# Fitting a minibinder to F-box/LRR-repeat protein 16

The site on F-box/LRR-repeat protein 16 poses a mixed chemical problem. Greasy leucine, valine and isoleucine side chains lie beside strands and loops rich in serine, threonine and backbone polar groups. A binder has to cover the first kind of surface without leaving the second short of hydrogen bonds.

Target sequence: MMRLTGALSNLTSLSLSGCSKISDEGIEVIAEHMRRLKCLDLSWCPRLTDAALEYIACDLGQLEELALDRCILVTDIGLGYLSTMVTITFLSLRWCPQIRDFGMQHICGMRNLRILFLAAPLESHCGPDIGLTAVWSLPNV

Starting binder, 78 residues: MSEEEFEERKKQFKKTFKNVRKEYIKNNGENFSKEEFKKDLFDVFKLLFSVIFDEDEEEVDEEFIEDMHKEVLDEYFN

The predicted pose of the binder on its target:
Amino acid sequence: MMRLTGALSNLTSLSLSGCSKISDEGIEVIAEHMRRLKCLDLSWCPRLTDAALEYIACDLGQLEELALDRCILVTDIGLGYLSTMVTITFLSLRWCPQIRDFGMQHICGMRNLRILFLAAPLESHCGPDIGLTAVWSLPNV
Amino acid sequence: MSEEEFEERKKQFKKTFKNVRKEYIKNNGENFSKEEFKKDLFDVFKLLFSVIFDEDEEEVDEEFIEDMHKEVLDEYFN
């Protein structure tokens, strides 16, 4: 067990994109062992819920970039957890259909956030304009 | 395990391994032997296998991990 933490604790970037079987408990293990991560890509991990985002917020205190595209089970509650992370400068939430206007209030509170990807604004885009990507550059100063 | 499932697991490991290898070199420089790299990363592969495929670590077939570990590393060192 201790030897597992030696090699893993120095990683600053990890992509698990497309790992469709990864669970919230798997993210708990990753966050516990890889506390120096600055970049984490969890895009196309459809089993992840807001619990995974809570684990990330609790343990990845150096995280700067987080991609959650196609994490279809994350909601505004998960964004609430992420909003406590002052280190995040890049957040991608394309194809996260349960992120709504209330979740955007959490985003506005993330003062260091500079890049935000969104693909699904609310109700008016349930039809043919679904899939638009919004790119935001938020002022830091 | 079917050949299709095996190849899909190998593909996912290979994708993640490129990321881990890059970070390992960044942290340890280029002054490491193939044996040191292999030893340091075996535990990483075992952990990542259990997480990526949502399997208990105790039920992980270590021979399977060693075979995948060897095959992936041979691609990058030979």

Every structure and binding effect here comes from computation, not measurement. The binder initially sets its first helix along target residues 10 to 17 and its second against target Leu8, Ile22, Val29 and Ile30. Mutations are always in the binder, and each variant is built on and compared with the incumbent, the best design so far.

## 1. Gln12Asn

Binder Gln12, in the first helix, grazes target Gly18. Shortening it by one methylene makes predicted affinity fall steeply. The variant has no reliable binding pose, and so faint an original contact does not explain the loss.

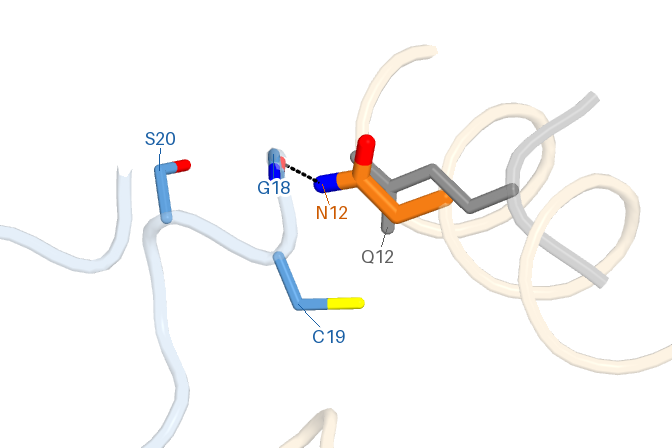
Gln12Asn near target Gly18, Cys19 and Ser20, with the old side chain gray, the new one orange and target residues blue, as in all the close-ups. The close-ups each come from a single predicted structure, whose polar contacts are dashed; the text counts only contacts that most of the models share.

## 2. Asp40Glu, Phe53Met, Asp54Gly

Binder Asp40 and Phe53 brush target Ala7 and Lys21 respectively, while Asp54 hydrogen-bonds to target Ser23. Predicted affinity holds roughly steady, so the incumbent stays. The binder shifts, and Glu40 reaches target Arg3 and Leu4, bonding to the latter's backbone. The bond to Ser23 and backbone bonds to target Ser13 and Ser17 disappear, so gains and losses may cancel.

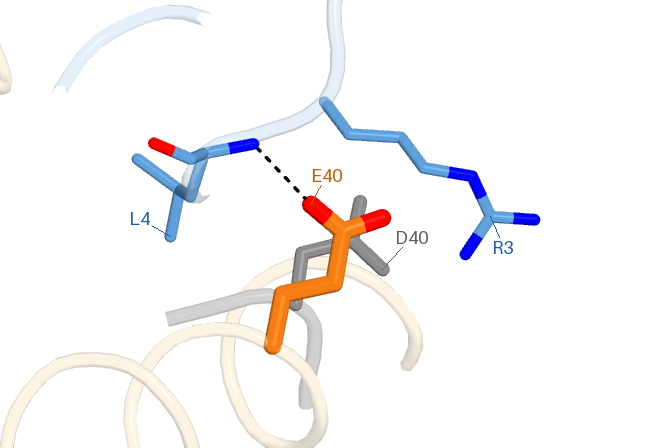
Asp40Glu beside target Arg3 and Leu4, with the old binder superimposed on the new pose.

## 3. Arg9Gln, Thr16Ala, Glu23Asp

Binder Arg9 has no steady partner, Thr16 skims target residues 14 to 16, and Glu23 lies against target Leu11 to Ser13, bonding to Thr12's side chain and backbone. Predicted affinity rises, and all three mutations are carried forward.

Asp23 keeps both bonds, and binder Gln12 now rests on target Gly18 and Cys19, bonding to the Gly18 backbone, although backbone bonds to target Ser13 and Ser17 are lost. Smaller side chains may let the helix settle better, but no single mutation can take the credit.

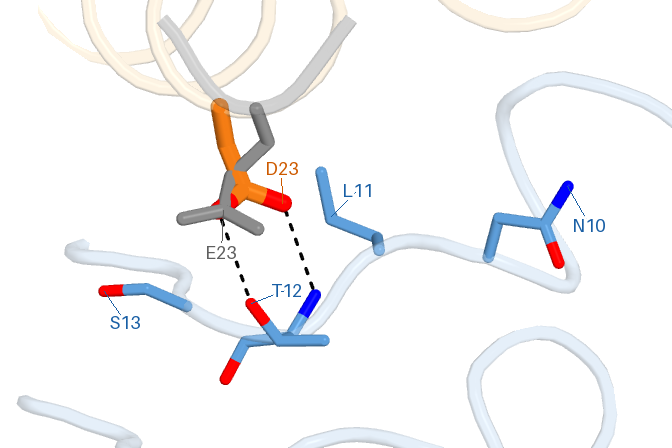
Glu23Asp beside target Asn10, Leu11, Thr12 and Ser13.

## 4. Gln9Glu

Binder Gln9 lightly touches target Lys21. With an acid in its place, predicted affinity falls. Glu9 only grazes target Ser20 and Lys21, and binder Gln12 loses its backbone bond. No salt bridge appears, so the charge may cost hydration while earning little.

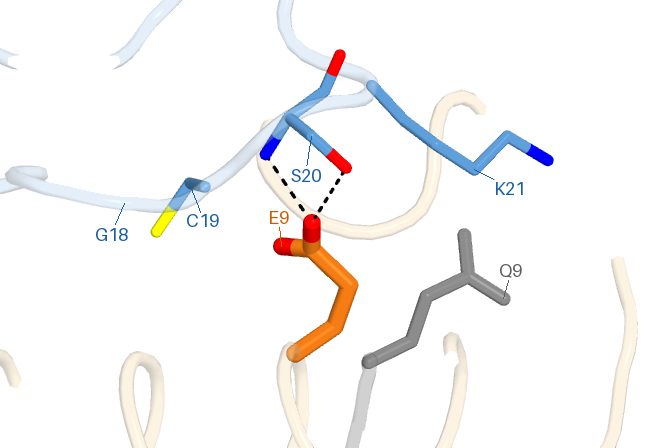
Gln9Glu near target Ser20 and Lys21.

## 5. Asp40Trp

Binder Asp40, in the second helix, now rests on target Ala7. Tryptophan here lowers predicted affinity. It covers target Ala7, Leu8 and Leu11 and bonds to the Ala7 backbone, but binder Gln12 stops packing against target Gly18. The added contact may not repay the bulk or the lost charge.

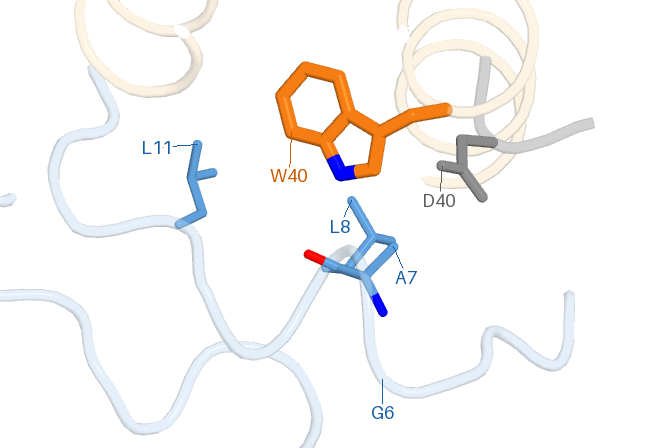
Asp40Trp among target Gly6, Ala7, Leu8 and Leu11.

## 6. Asp40Glu

The same aspartate on target Ala7 is lengthened by one methylene. Predicted affinity is essentially unchanged, and Asp40 stays. Glu40 merely brushes target Ala7 and Leu8, suggesting that the acidic character matters more than snug packing.

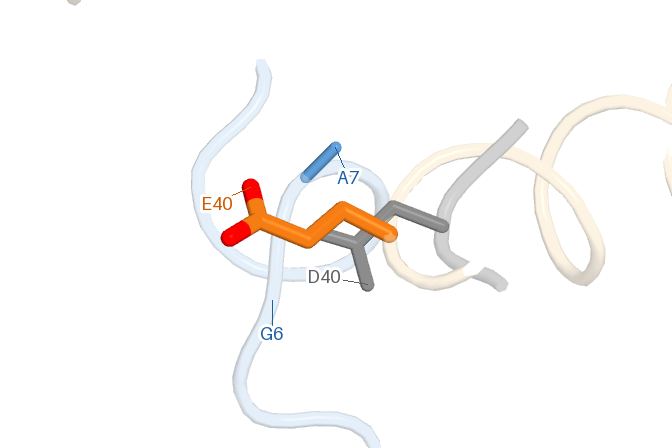
Asp40Glu near target Gly6 and Ala7.

## 7. Asp23Glu, Tyr24Phe, Ile52Val

Binder Asp23 bonds to target Thr12's side chain and backbone, Tyr24 sits on target Ala7, and Ile52 covers target Leu16 and Cys19. This combination brings a fall in predicted affinity. Phe24 adds target Leu8, but Glu23 gives up the backbone bond and Val52 no longer packs against Leu16. Either loss could outweigh the new bonds to target Ser20 and Ser23.

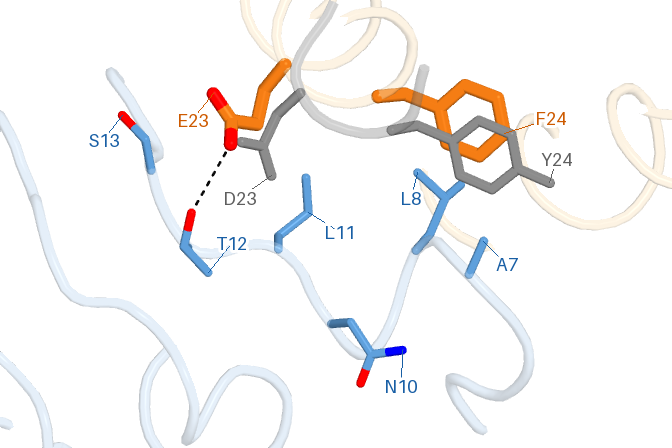
Asp23Glu and Tyr24Phe near target Ala7, Leu8 and Asn10 to Ser13.

## 8. Glu5Met, Gln12Met, Tyr24Asn

Binder Glu5 grazes target Lys21, Gln12 holds target Gly18 and Cys19, and Tyr24 leans on target Ala7. Predicted affinity drops. In a shifted pose, Met12 retains only Cys19, since its side chain cannot donate a hydrogen bond, and Asn24 hardly reaches Ala7. A new salt bridge from binder Asp54 to target Arg47 apparently fails to compensate.

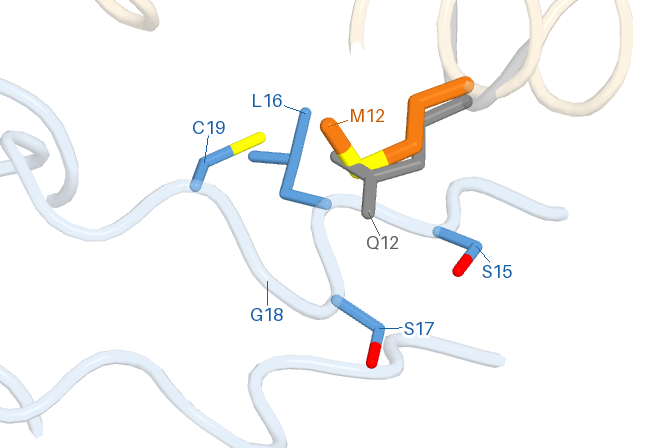
Gln12Met near target Ser15 to Cys19, with the old binder superimposed on the new pose.

## 9. Glu5Asp, Asp23Asn, Leu47Phe

Binder Glu5 skims target Lys21, Asp23 bonds to target Thr12, and Leu47 nestles against target Leu8, Val29 and His33. The variant's predicted affinity is lower. Asn23 preserves the bonds and Phe47 adds target Leu4 and Ile30, but binder Gln12 loses its backbone bond. The ring may disturb the fit, though the three effects cannot be separated.

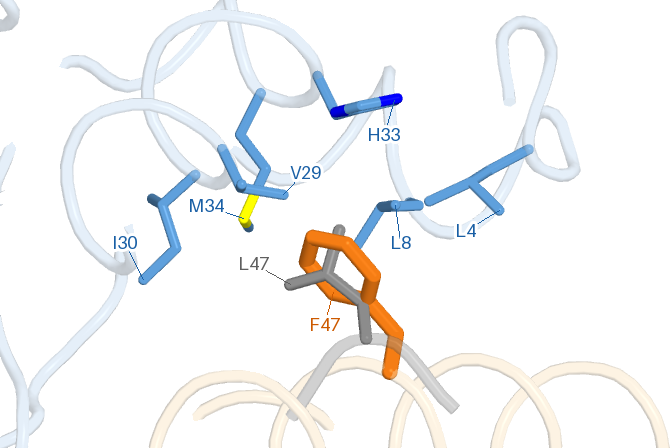
Leu47Phe among target Leu4, Leu8, Val29, Ile30, His33 and Met34.

## 10. Gln12Arg, Val20Lys, Val44Ala

Binder Gln12 bonds to target Gly18, while Val20 and Val44 meet target Leu11 and Leu8 respectively. Predicted affinity plunges, and no dependable pose emerges. Plausible causes include placing a charge beside one leucine, withdrawing cover from the other, and crowding the Gly18 loop.

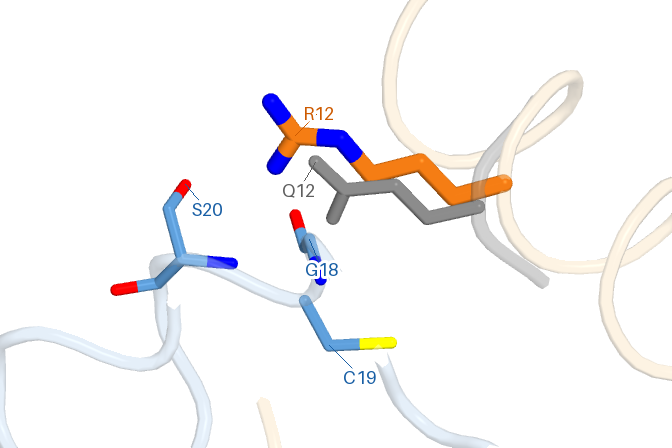
Gln12Arg near target Gly18, Cys19 and Ser20, with the variant superimposed on the earlier design's pose.

## 11. Asp40Leu

Leucine replaces the binder aspartate that lies against target Ala7. Predicted affinity falls sharply, leaving no trustworthy pose to inspect. With glutamate tolerated and tryptophan penalized, this position seems to prefer an acid to a hydrophobic group, although contacts do not explain why leucine costs so much.

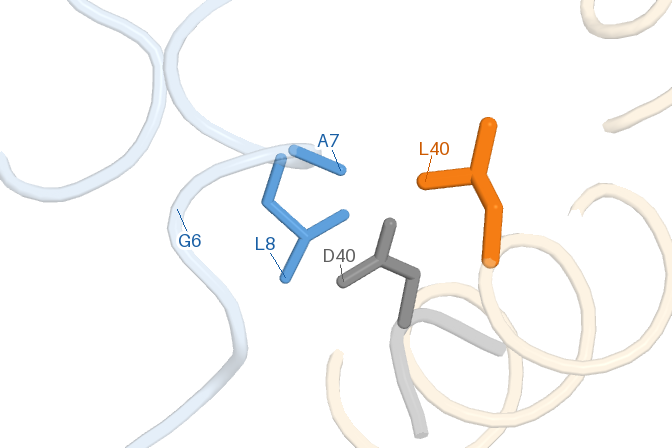
Asp40Leu near target Gly6, Ala7 and Leu8.

## 12. Val44Met

Binder Val44 presses on target Leu8. Exchanging it for methionine reduces predicted affinity. Met44 reaches only the same leucine, while binder Gln12 loses its Gly18 bond and Cys19 contact on the target. The longer side chain may nudge the helices out of alignment.

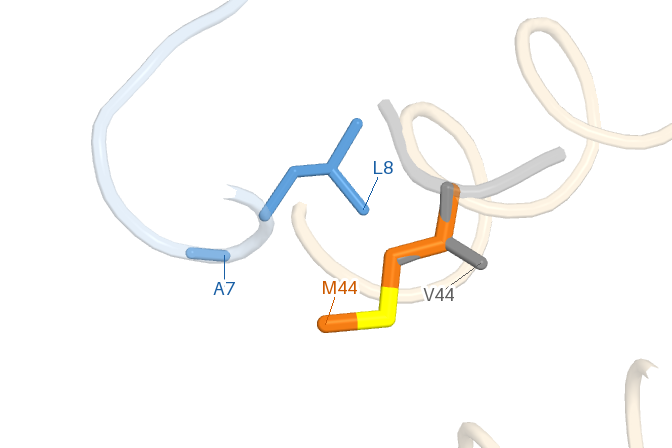
Val44Met beside target Ala7 and Leu8.

## 13. Met1Ile, Gln9Leu, Asp43Gln

Binder Met1 and Gln9 both brush target Lys21, and Asp43 grazes target Leu8. Predicted affinity declines. Gln43 bonds to target Thr5, but Ile1 and Leu9 find no steady partners and the binder shifts. Binder Asn27 loses its bond to target Asn10 and binder Leu47 leaves target Leu8, probably a poor exchange.

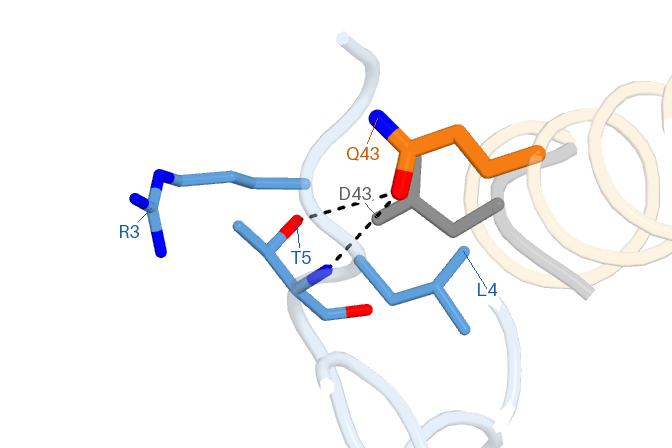
Asp43Gln beside target Arg3, Leu4 and Thr5, with the old binder superimposed on the new pose.

## 14. Leu48Ala

Binder Leu48 makes only glancing contact with target Leu14 and Leu16. Trimming it to alanine causes a large fall in predicted affinity, with no credible pose. Those light contacts hardly account for this, so the leucine may also support the binder's own helical packing.

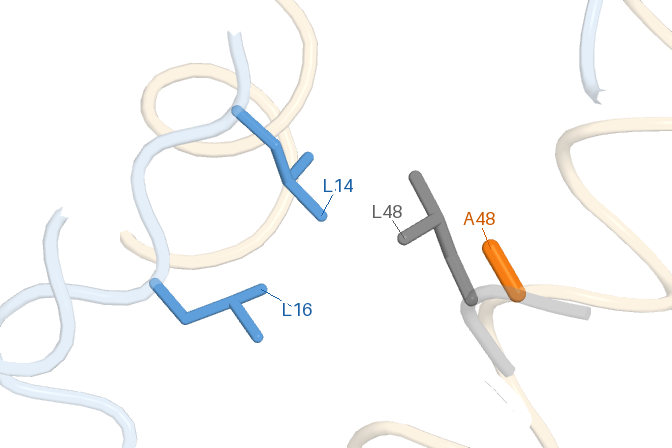
Leu48Ala near target Leu14 and Leu16.

## 15. Asn27Pro

Binder Asn27, late in the first helix, bonds to the backbone of target Asn10. With proline, predicted affinity goes down. Pro27 has no steady target contact, and binder Asp23 and Gln12 lose some of theirs. Proline cannot donate the bond and probably also distorts the helix.

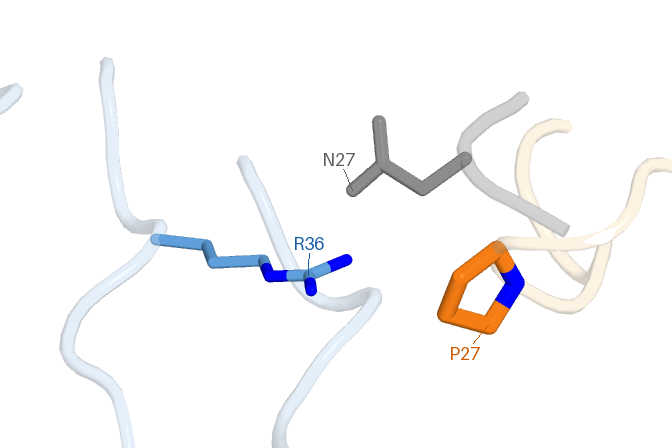
Asn27Pro near target Arg36, with the old binder superimposed on the new pose.

## 16. Val20Ala

Binder Val20 sits against target Leu11. Trimming it to alanine raises predicted affinity, and this variant becomes the incumbent. Ala20 just brushes target Leu11 and Leu14, while binder Asp23 gains a backbone bond to target Ser13. The smaller, helix-favoring residue may allow a closer approach to the strand. Binder Gln12 loses its Gly18 bond, so that loss alone need not be costly.

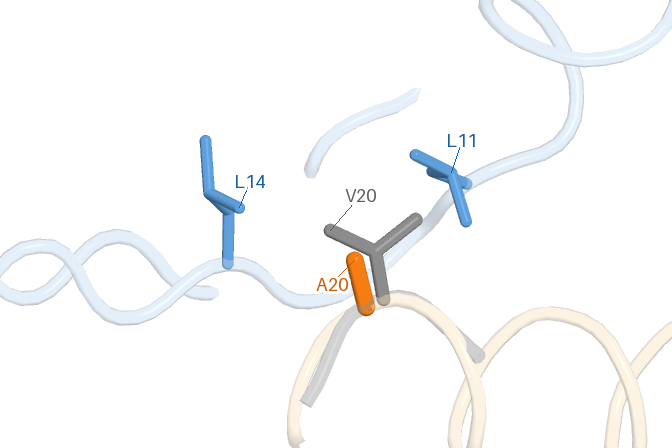
Val20Ala beside target Leu11 and Leu14.

## 17. Arg21Met

Binder Arg21 makes no steady contact with the target. Predicted affinity rises with methionine, which is carried forward. Met21 has no steady contact either, but binder Gln12 regains its Gly18 bond and Tyr24 packs against target Ala7, while Ile52 leaves target Leu16. The benefit is presumably indirect, perhaps through the binder's internal packing.

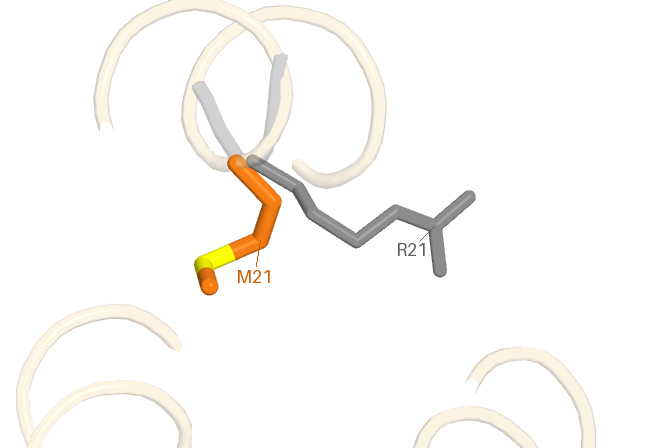
Arg21Met, with no target residue close enough to draw.

## 18. Phe17Gln, Phe32Ile, Ile52Val

Binder Phe17 and Phe32 have no steady target partners, and Ile52 rests on target Cys19. Predicted affinity tumbles. Val52 keeps that contact, but the pose moves and binder Gln12 loses its hold on target Gly18 and Cys19. Removing two aromatic rings may undermine the binder's core, though neither is tested alone.

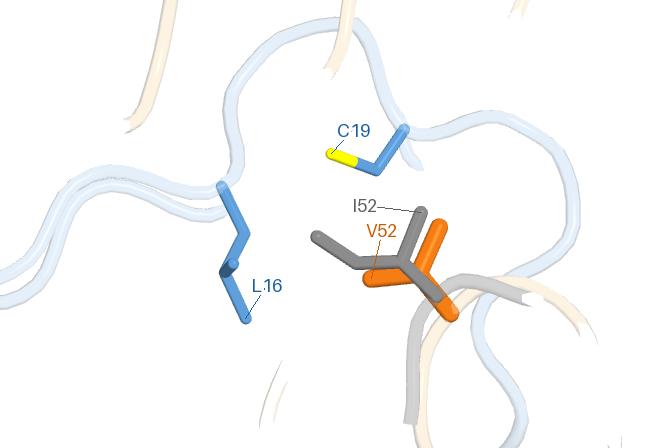
Ile52Val near target Leu16 and Cys19.

## 19. Gln12Asn, Asp40Ala, Leu41Met

Binder Gln12 grips target Gly18 and Cys19, Asp40 touches target Ala7, and Leu41 has no steady partner. Predicted affinity falls. Asn12 keeps the backbone bond but not the packing, Ala40 only skims Ala7, and Met41 remains out of contact. Lost packing or the missing acid may outweigh a new salt bridge between binder Glu5 and target Lys21.

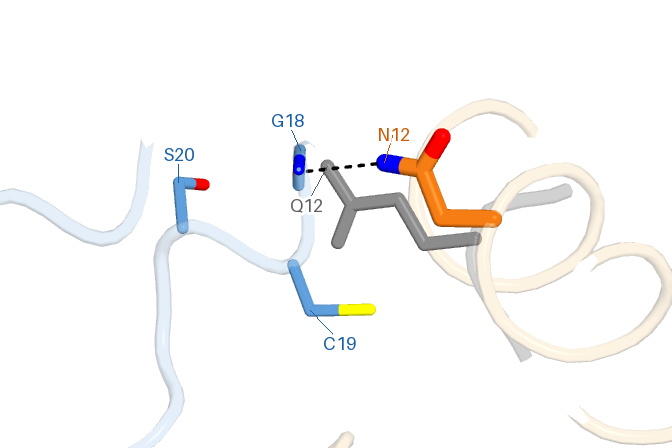
Gln12Asn beside target Gly18, Cys19 and Ser20.

## What this target wants

The best design is variant 17, which carries Arg9Gln, Thr16Ala, Val20Ala, Arg21Met and Glu23Asp. Its predicted affinity is far above that of the starting binder, and its interface is modelled with confidence.

Final sequence: MSEEEFEEQKKQFKKAFKNAMKDYIKNNGENFSKEEFKKDLFDVFKLLFSVIFDEDEEEVDEEFIEDMHKEVLDEYFN

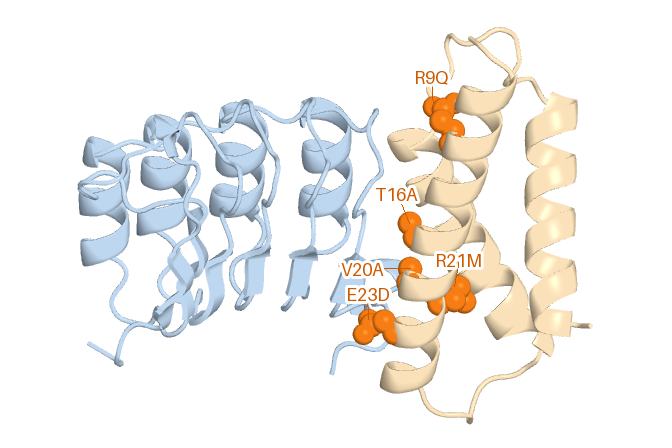
The final complex, with the target pale blue, the binder pale orange and side chains that differ from the start as orange spheres.

On the first helix, the predictions favor polar side chains that reach the target's backbone: Gln12 to Gly18, Asn19 to Ser15, Asp23 to Thr12 and Ser13, and Asn27 to Asn10. Small residues appear to suit the space between them, with alanine supported on its own at binder position 20 and only in combination at 16. Neutral binder Gln9 is preferred to glutamate beside target Lys21, and binder Tyr24 covers target Ala7.

On the second helix, the predictions favor keeping the aliphatic side chains. Binder Leu47 meets target Leu8, Val29, Ile30 and His33, binder Val51 meets target Ile22, Gly26, Val29 and Ile30, and binder Ile52 meets target Cys19. Residues with little or no target contact matter too, notably binder Leu48 and Met21.

The predictions favor an acid at binder position 40 and weigh against hydrophobic replacements there, methionine at 44, proline at 27, shortening Gln12 and hollowing out the likely core. Extra contact at one position helps only if the rest of the interface stays well seated.